# Shaping a nanobody against a DNA-packaging protein

A glutamate stands out from a largely hydrophobic helical face of the target, a DNA-packaging protein from Oscillospiraceae, and the starting nanobody meets it with framework side chains. All structures and binding effects described here are computed, and none has been measured.

Target sequence: MLTVQDLRAYLRLTSDKLDQEIQDTMDAAKLDLASAGMNDVDNALVDMAIKLYARWKFNYADKADQYRRDYQELKAALALVYPQGEEDQNV

Starting nanobody: QVQLVESGGGLVQAGGSLRLSCAASGSIASMLLMGWYRQAPGKQRELVAAIRSKGKPNYADSVKGRFTLSRDNAKNTVYLQMNSLKPEDTAVYYCNVLDDGMYWGQGTQVTVSS

Modelled complex:
Amino acid sequence: MLTVQDLRAYLRLTSDKLDQEIQDTMDAAKLDLASAGMNDVDNALVDMAIKLYARWKFNYADKADQYRRDYQELKAALALVYPQGEEDQNV
Amino acid sequence: QVQLVESGGGLVQAGGSLRLSCAASGSIASMLLMGWYRQAPGKQRELVAAIRSKGKPNYADSVKGRFTLSRDNAKNTVYLQMNSLKPEDTAVYYCNVLDDGMYWGQGTQVTVSS
């Protein structure tokens, strides 16, 4: 499960001074992903989408536009690769 | 870091076929997702097909039944077999890999003439 500490490291931040903003950003990403059908799915692909969203919102390396595009593209791919309404039936 | 090399694009008559390849190399960790996007002139880039590391291939409705995505994990390569090509399939096709970040190829042109 992705944590605030994981995102702090992914953003190359060394203190916890922004942890509340990181948490708020993680929560916002989860809401946006839920609107695309990714409700409370705990997997590596969703975690990566949240990481890209955070780099976008924090303008990581002055490349926010790149991370925004990557996030939007990954979000579309998640909607495609996760079968809607049949995930609970997969054995 | 991951590097992607695309090949297989070109010019083909409507109804024809092409096979695209995308080989990943470099410091590869997980390759959670591999796939193909395309962008036609004046249009937004759109997802064509994607495959998770352990899953069935998935297709956009516009290509379903005509395109086949496959993955060779031993070679870190994904293939897109494109059959029954139409002029509307004309685009630059981009390989995409999700690993420890999102990586894109430089694109390969596919042109379908009527």

Numbering runs sequentially along each chain, without an antibody scheme. That glutamate, the target's Glu73, meets the nanobody's Tyr37, Arg45 and Trp104. Every mutation is made in the nanobody, and each design is compared with the working design, the best so far.

## CDR2 and the end of the target helix

Ser53Gln changes a CDR2 residue with no steady target contact. The variant is predicted to bind about as strongly as the working design and is not kept. Glutamine finds no lasting partner either.

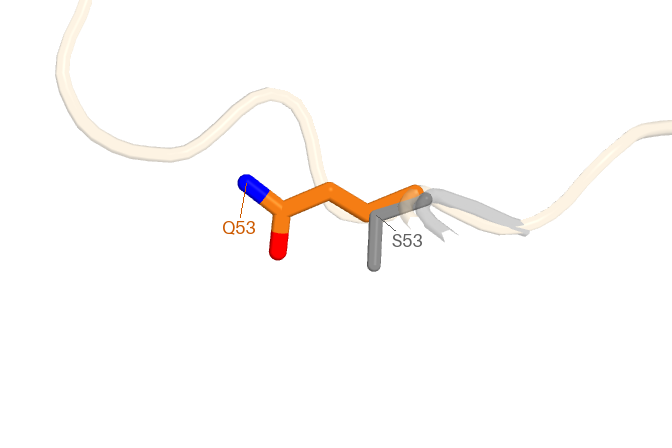
Ser53Gln, with the old side chain gray and the new one orange; target residues, blue in these close-ups, are too distant to be drawn here. Here and below, any dashes link polar atoms that lie close in one sampled model; some don't hold up in repeat predictions, and the text doesn't count them.

Asn58Ser shortens a CDR2 side chain lying against the target's Leu80 and Val81. Predicted affinity is neither gained nor lost, so Asn58 stays. Serine keeps both neighbors and hydrogen-bonds to the Leu80 backbone, without evident benefit.

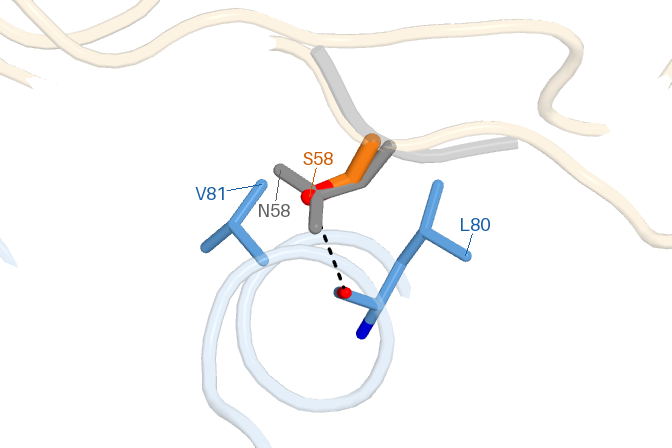
Asn58Ser beside the target's Leu80 and Val81.

Arg52Gly removes a CDR2 side chain that rests on the target's Leu45, Val81 and Tyr82. Following this mutation, modelled binding is sharply reduced, and arginine is retained. No reliable bound arrangement emerges. Glycine may leave this hydrophobic patch uncovered or make the loop too flexible.

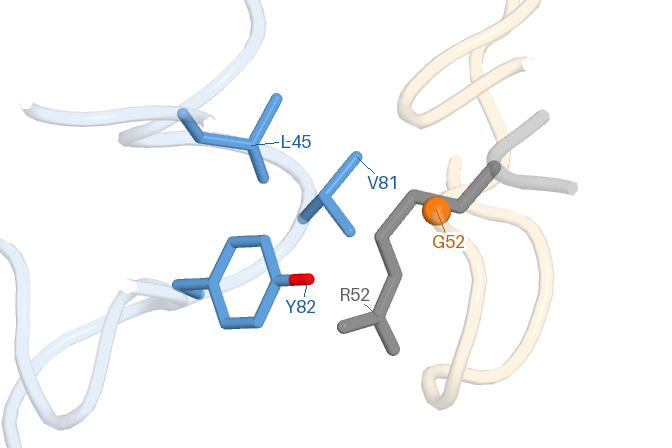
Arg52Gly with the target's Leu45, Val81 and Tyr82.

## The hydrophobic center

Asn58Ile/Leu98Met alters both the contact with the target's Leu80 and Val81 and a CDR3 leucine seated against the target's Met48 and Leu74. Affinity is estimated to be far lower than the working design's, and the pair is dropped. The complex cannot be modelled with confidence, and this design alone cannot say which mutation is responsible.

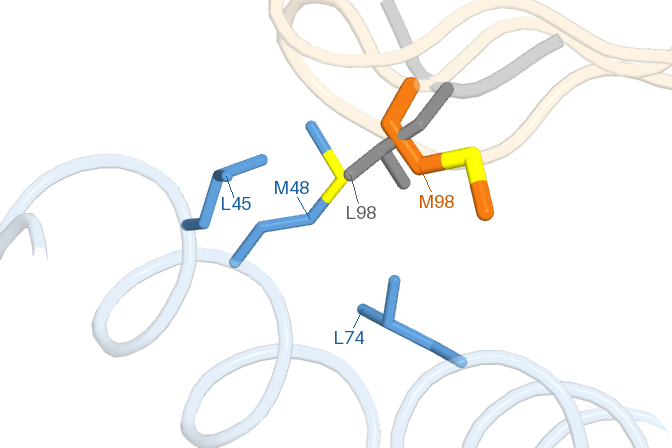
The Leu98Met half of the pair, with the target's Leu45, Met48 and Leu74.

Leu98Met now changes that same contact with Met48 and Leu74 on its own. In the prediction it looks like a wash, so leucine remains. Flexible methionine preserves both contacts and reaches the target's Leu45. The previous loss therefore probably comes from Asn58Ile or from the combination.

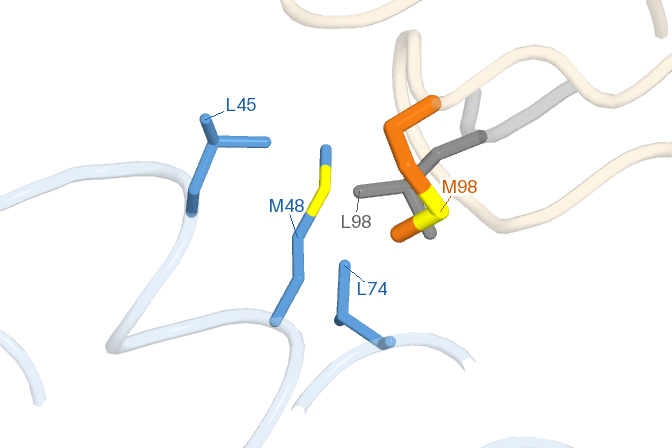
Leu98Met alone, with the target's Leu45, Met48 and Leu74.

Met34Ile replaces a CDR1 residue that has no stable contact with the target. The variant is predicted to bind more strongly and becomes the working design. Isoleucine also stays clear of the target, and the nanobody's Leu32 loses touch with the target's Leu45, so contacts do not explain the gain. This position usually faces the antibody core, where it might influence how CDR1 sits.

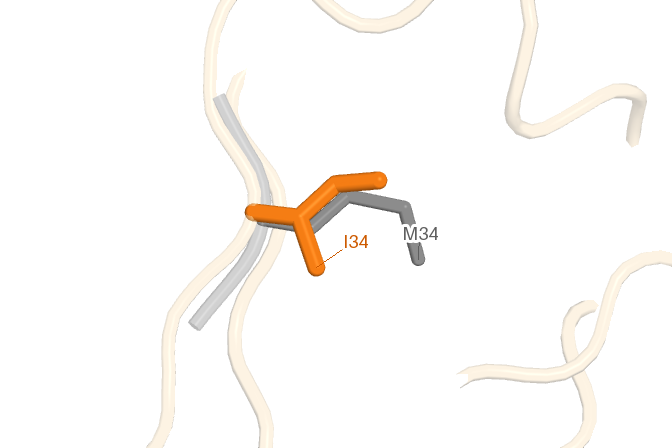
Met34Ile, with no target residue near enough to draw.

Leu33Lys puts a charge where CDR1 leans on the target's Val81. Much of the computed affinity is lost, and leucine stays. The model settles on no dependable complex, plausibly because burying a charged amine among hydrophobic side chains is costly.

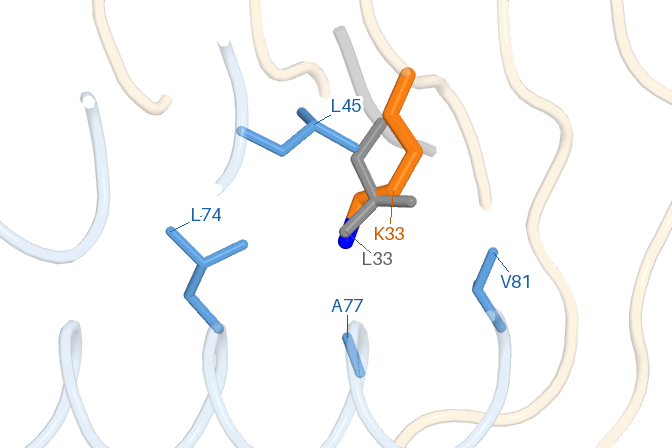
Leu33Lys with the target's Leu45, Leu74, Ala77 and Val81.

## CDR3 and the polar edge

Gly101Glu adds a side chain where CDR3 only grazes the target's Tyr10 and Met48. Predicted binding is greatly enhanced, and the working design takes on Glu101. The carboxylate forms a salt bridge with the target's Arg55 and a hydrogen bond with its Tyr67. These complementary partners likely explain the gain, which comes even though the nanobody's Arg45 loses its salt bridge to the target's Glu73 in this model.

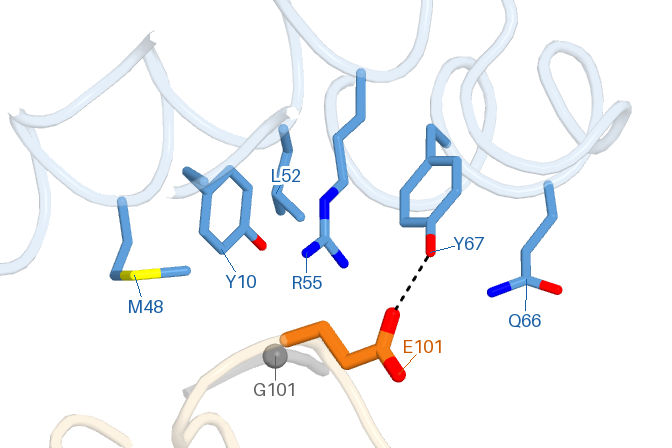
Gly101Glu among target residues including Tyr10, Met48, Arg55 and Tyr67.

## The patch around the target's Leu45 and Val81

Leu33Val/Arg52Leu changes two residues that now touch the target's Leu45; Arg52 also lies against Val81 and hydrogen-bonds to Tyr82. The estimated affinity falls far below the working design's, and neither mutation is kept. Valine only brushes the target's Leu45 and Leu74. The new leucine holds arginine's neighbors and adds Leu78, but cannot make its hydrogen bond, while the nanobody's Glu101 loses its bond to Tyr67. Either mutation, or both, could be responsible.

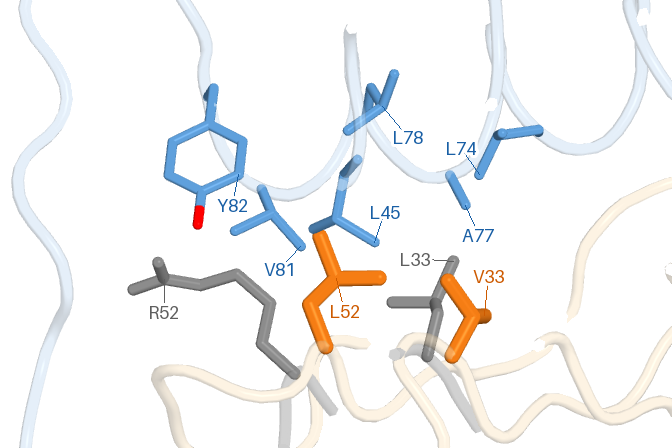
Leu33Val/Arg52Leu with target residues including Leu45, Leu74, Val81 and Tyr82.

Arg52Trp brings a large aromatic ring to the same contact with Leu45, Val81 and Tyr82. The modelled result looks like a draw, leaving arginine in place. Tryptophan covers the target's Leu45 and Val81 and extends to Asn43, Gly85 and Glu86, but gives up Tyr82. A positive charge seems dispensable here.

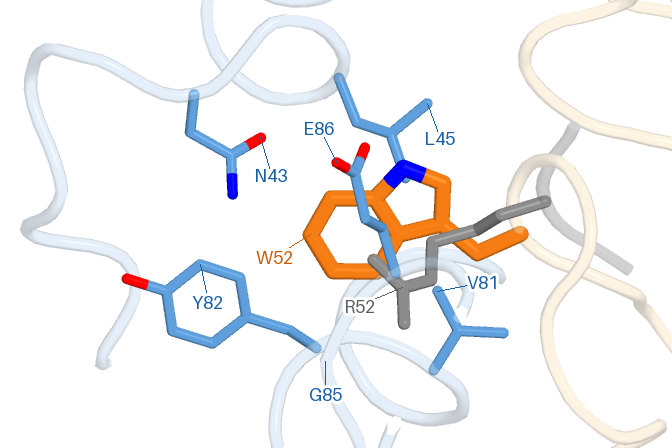
Arg52Trp with the target's Asn43, Leu45, Val81, Tyr82, Gly85 and Glu86.

Arg52Ser/Asp100Asn shrinks that arginine and neutralizes a CDR3 aspartate whose backbone hydrogen-bonds to the target's Tyr10. The variant is expected to bind less strongly and is set aside. Asparagine keeps the backbone bond, while serine makes only glancing contact with the target's Leu45 and Val81. Lost packing is a plausible cause, though the lost negative charge may also matter.

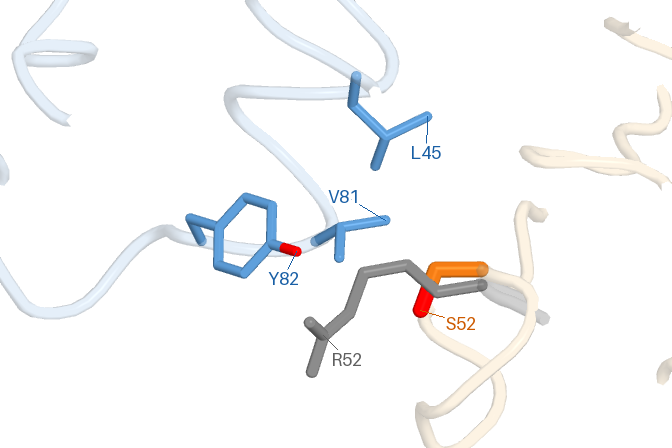
The Arg52Ser half of the pair, with the target's Leu45, Val81 and Tyr82.

Arg52Thr places a short, branched side chain at the Leu45, Val81 and Tyr82 patch. Computed affinity neither rises nor falls appreciably, and the working design stands. Threonine keeps only the target's Val81, perhaps through the methyl group that serine lacks. Neither great length nor the Tyr82 hydrogen bond appears essential.

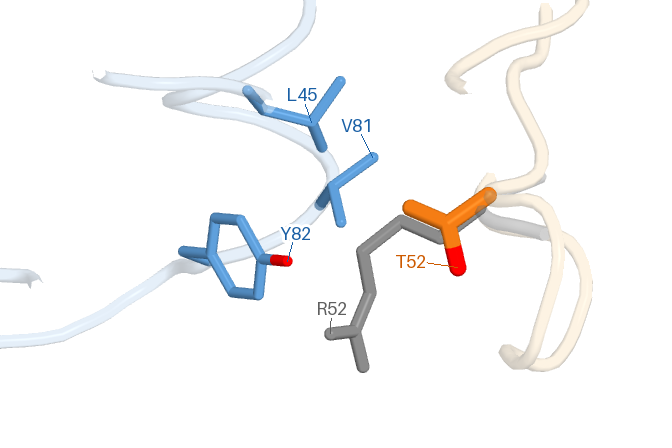
Arg52Thr with the target's Leu45, Val81 and Tyr82.

## The target's Arg55 and Tyr67

Glu101Val replaces the carboxylate that pairs with the target's Arg55 and Tyr67. Predicted binding is reduced, so glutamate stays. Valine merely skims these residues and their neighbors. Together with the glycine comparison, this suggests that the site rewards reach and polar chemistry more than simple filling.

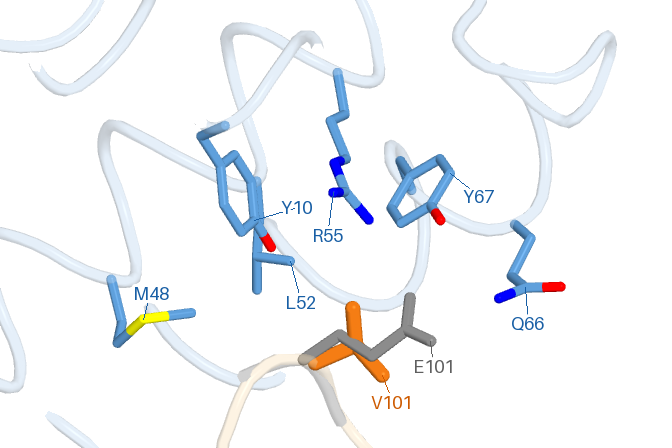
Glu101Val among target residues including Tyr10, Arg55 and Tyr67.

## Around the target's Leu80

Ala50Val/Tyr59Met changes two CDR2 residues that lightly touch the target's Leu80, with alanine also near Val81. Affinity is estimated to be higher than the working design's, and both mutations are carried forward. Valine now sits firmly against Leu80, while methionine remains peripheral. Closer hydrophobic packing is a reasonable explanation, but neither mutation is tested alone.

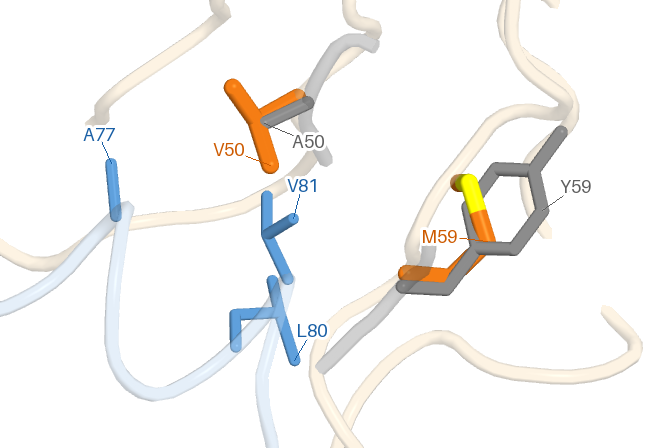
Ala50Val/Tyr59Met with the target's Ala77, Leu80 and Val81.

## Around the target's Met48

Leu32Ala trims a CDR1 side chain now nestled against the target's Ala44 and Met48. The prediction looks like a step backward, and leucine is retained. Alanine loses both contacts and scarcely reaches the target's Leu45, so it is probably too short to cover this surface.

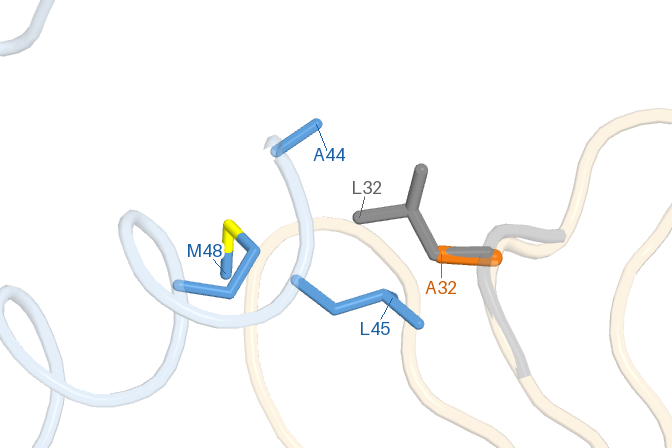
Leu32Ala with the target's Ala44, Leu45 and Met48.

Asn58Ser/Leu98Phe revisits the residues facing the target's Leu80 and Val81, and its Met48 and Leu74. The variant is predicted to bind much less strongly and is discarded. Serine keeps only Leu80, while phenylalanine adds the target's Leu45 and Leu52. Elsewhere, the nanobody's Tyr37, Asp100 and Glu101 lose their polar links to the target's Glu73, Tyr10 and Arg55, respectively. Since Asn58Ser was neutral in the starting nanobody, the bulky ring is the likelier cause, though it is not isolated here.

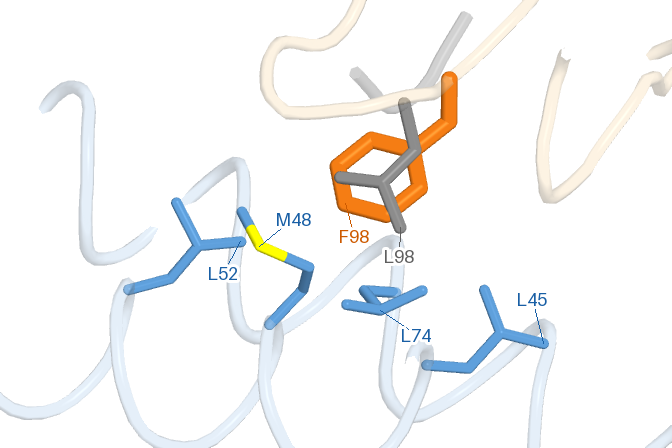
The Leu98Phe half of the pair, with the target's Leu45, Met48, Leu52 and Leu74.

Leu98Ile keeps the side chain's size against the target's Met48 and Leu74 but moves its branch next to the backbone. A large part of the predicted affinity is lost, and leucine stays. Isoleucine holds both contacts and adds the target's Leu45. However, the nanobody's Asp100 loses its bond to Tyr10, and Glu101 switches its hydrogen bond from Tyr67 to Tyr10. Branching may displace CDR3 in a way that flexible methionine avoids.

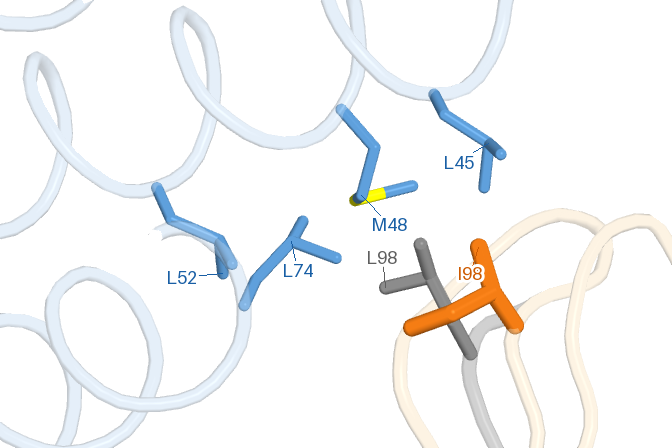
Leu98Ile with the target's Leu45, Met48, Leu52 and Leu74.

## What this target wants

The best design overall carries Met34Ile/Ala50Val/Tyr59Met/Gly101Glu. It is predicted to bind far better than the starting nanobody, with a confidently modelled interface that includes the salt bridge from its Arg45 to the target's Glu73.

Final nanobody: QVQLVESGGGLVQAGGSLRLSCAASGSIASMLLIGWYRQAPGKQRELVAVIRSKGKPNMADSVKGRFTLSRDNAKNTVYLQMNSLKPEDTAVYYCNVLDDEMYWGQGTQVTVSS

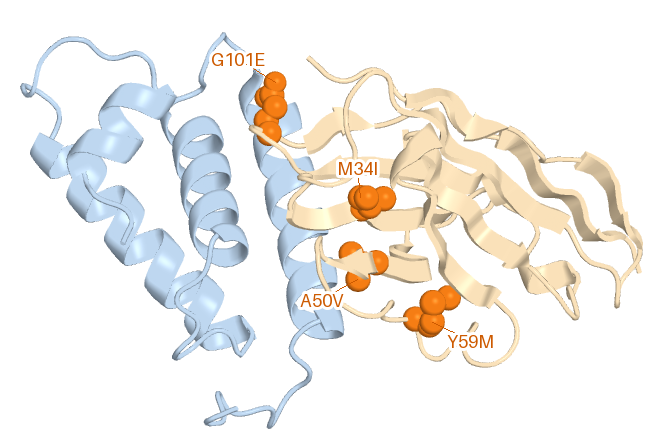
The whole final complex, with the target pale blue, the nanobody pale orange and side chains that differ from the start as orange spheres.

The predictions favor a well-fitted hydrophobic center with polar anchors at its edge. On the nanobody, that means leucines at 32 and 33 over the target's Ala44, Leu45 and Met48, and leucine or methionine at 98 against its Met48 and Leu74. Glutamate at 101, facing the target's Arg55 and Tyr67, gives the clearest single gain. Isoleucine at 34 helps without direct contact, and Val50 and Met59 are favored as a pair near the target's Leu80.

Nanobody position 52 accepts arginine, tryptophan or threonine, and position 58 asparagine or serine. Its Tyr37, Arg45, Leu47, Met102 and Trp104 line the target helix from Asp70 to Leu80, but their importance is untested.

The predictions argue against alanine at 32, lysine at 33, glycine at 52, isoleucine at 98 and valine at 101, and less conclusively against isoleucine at 58 and phenylalanine at 98. Extra hydrophobic contacts do not appear to pay when they come at the expense of the polar anchors.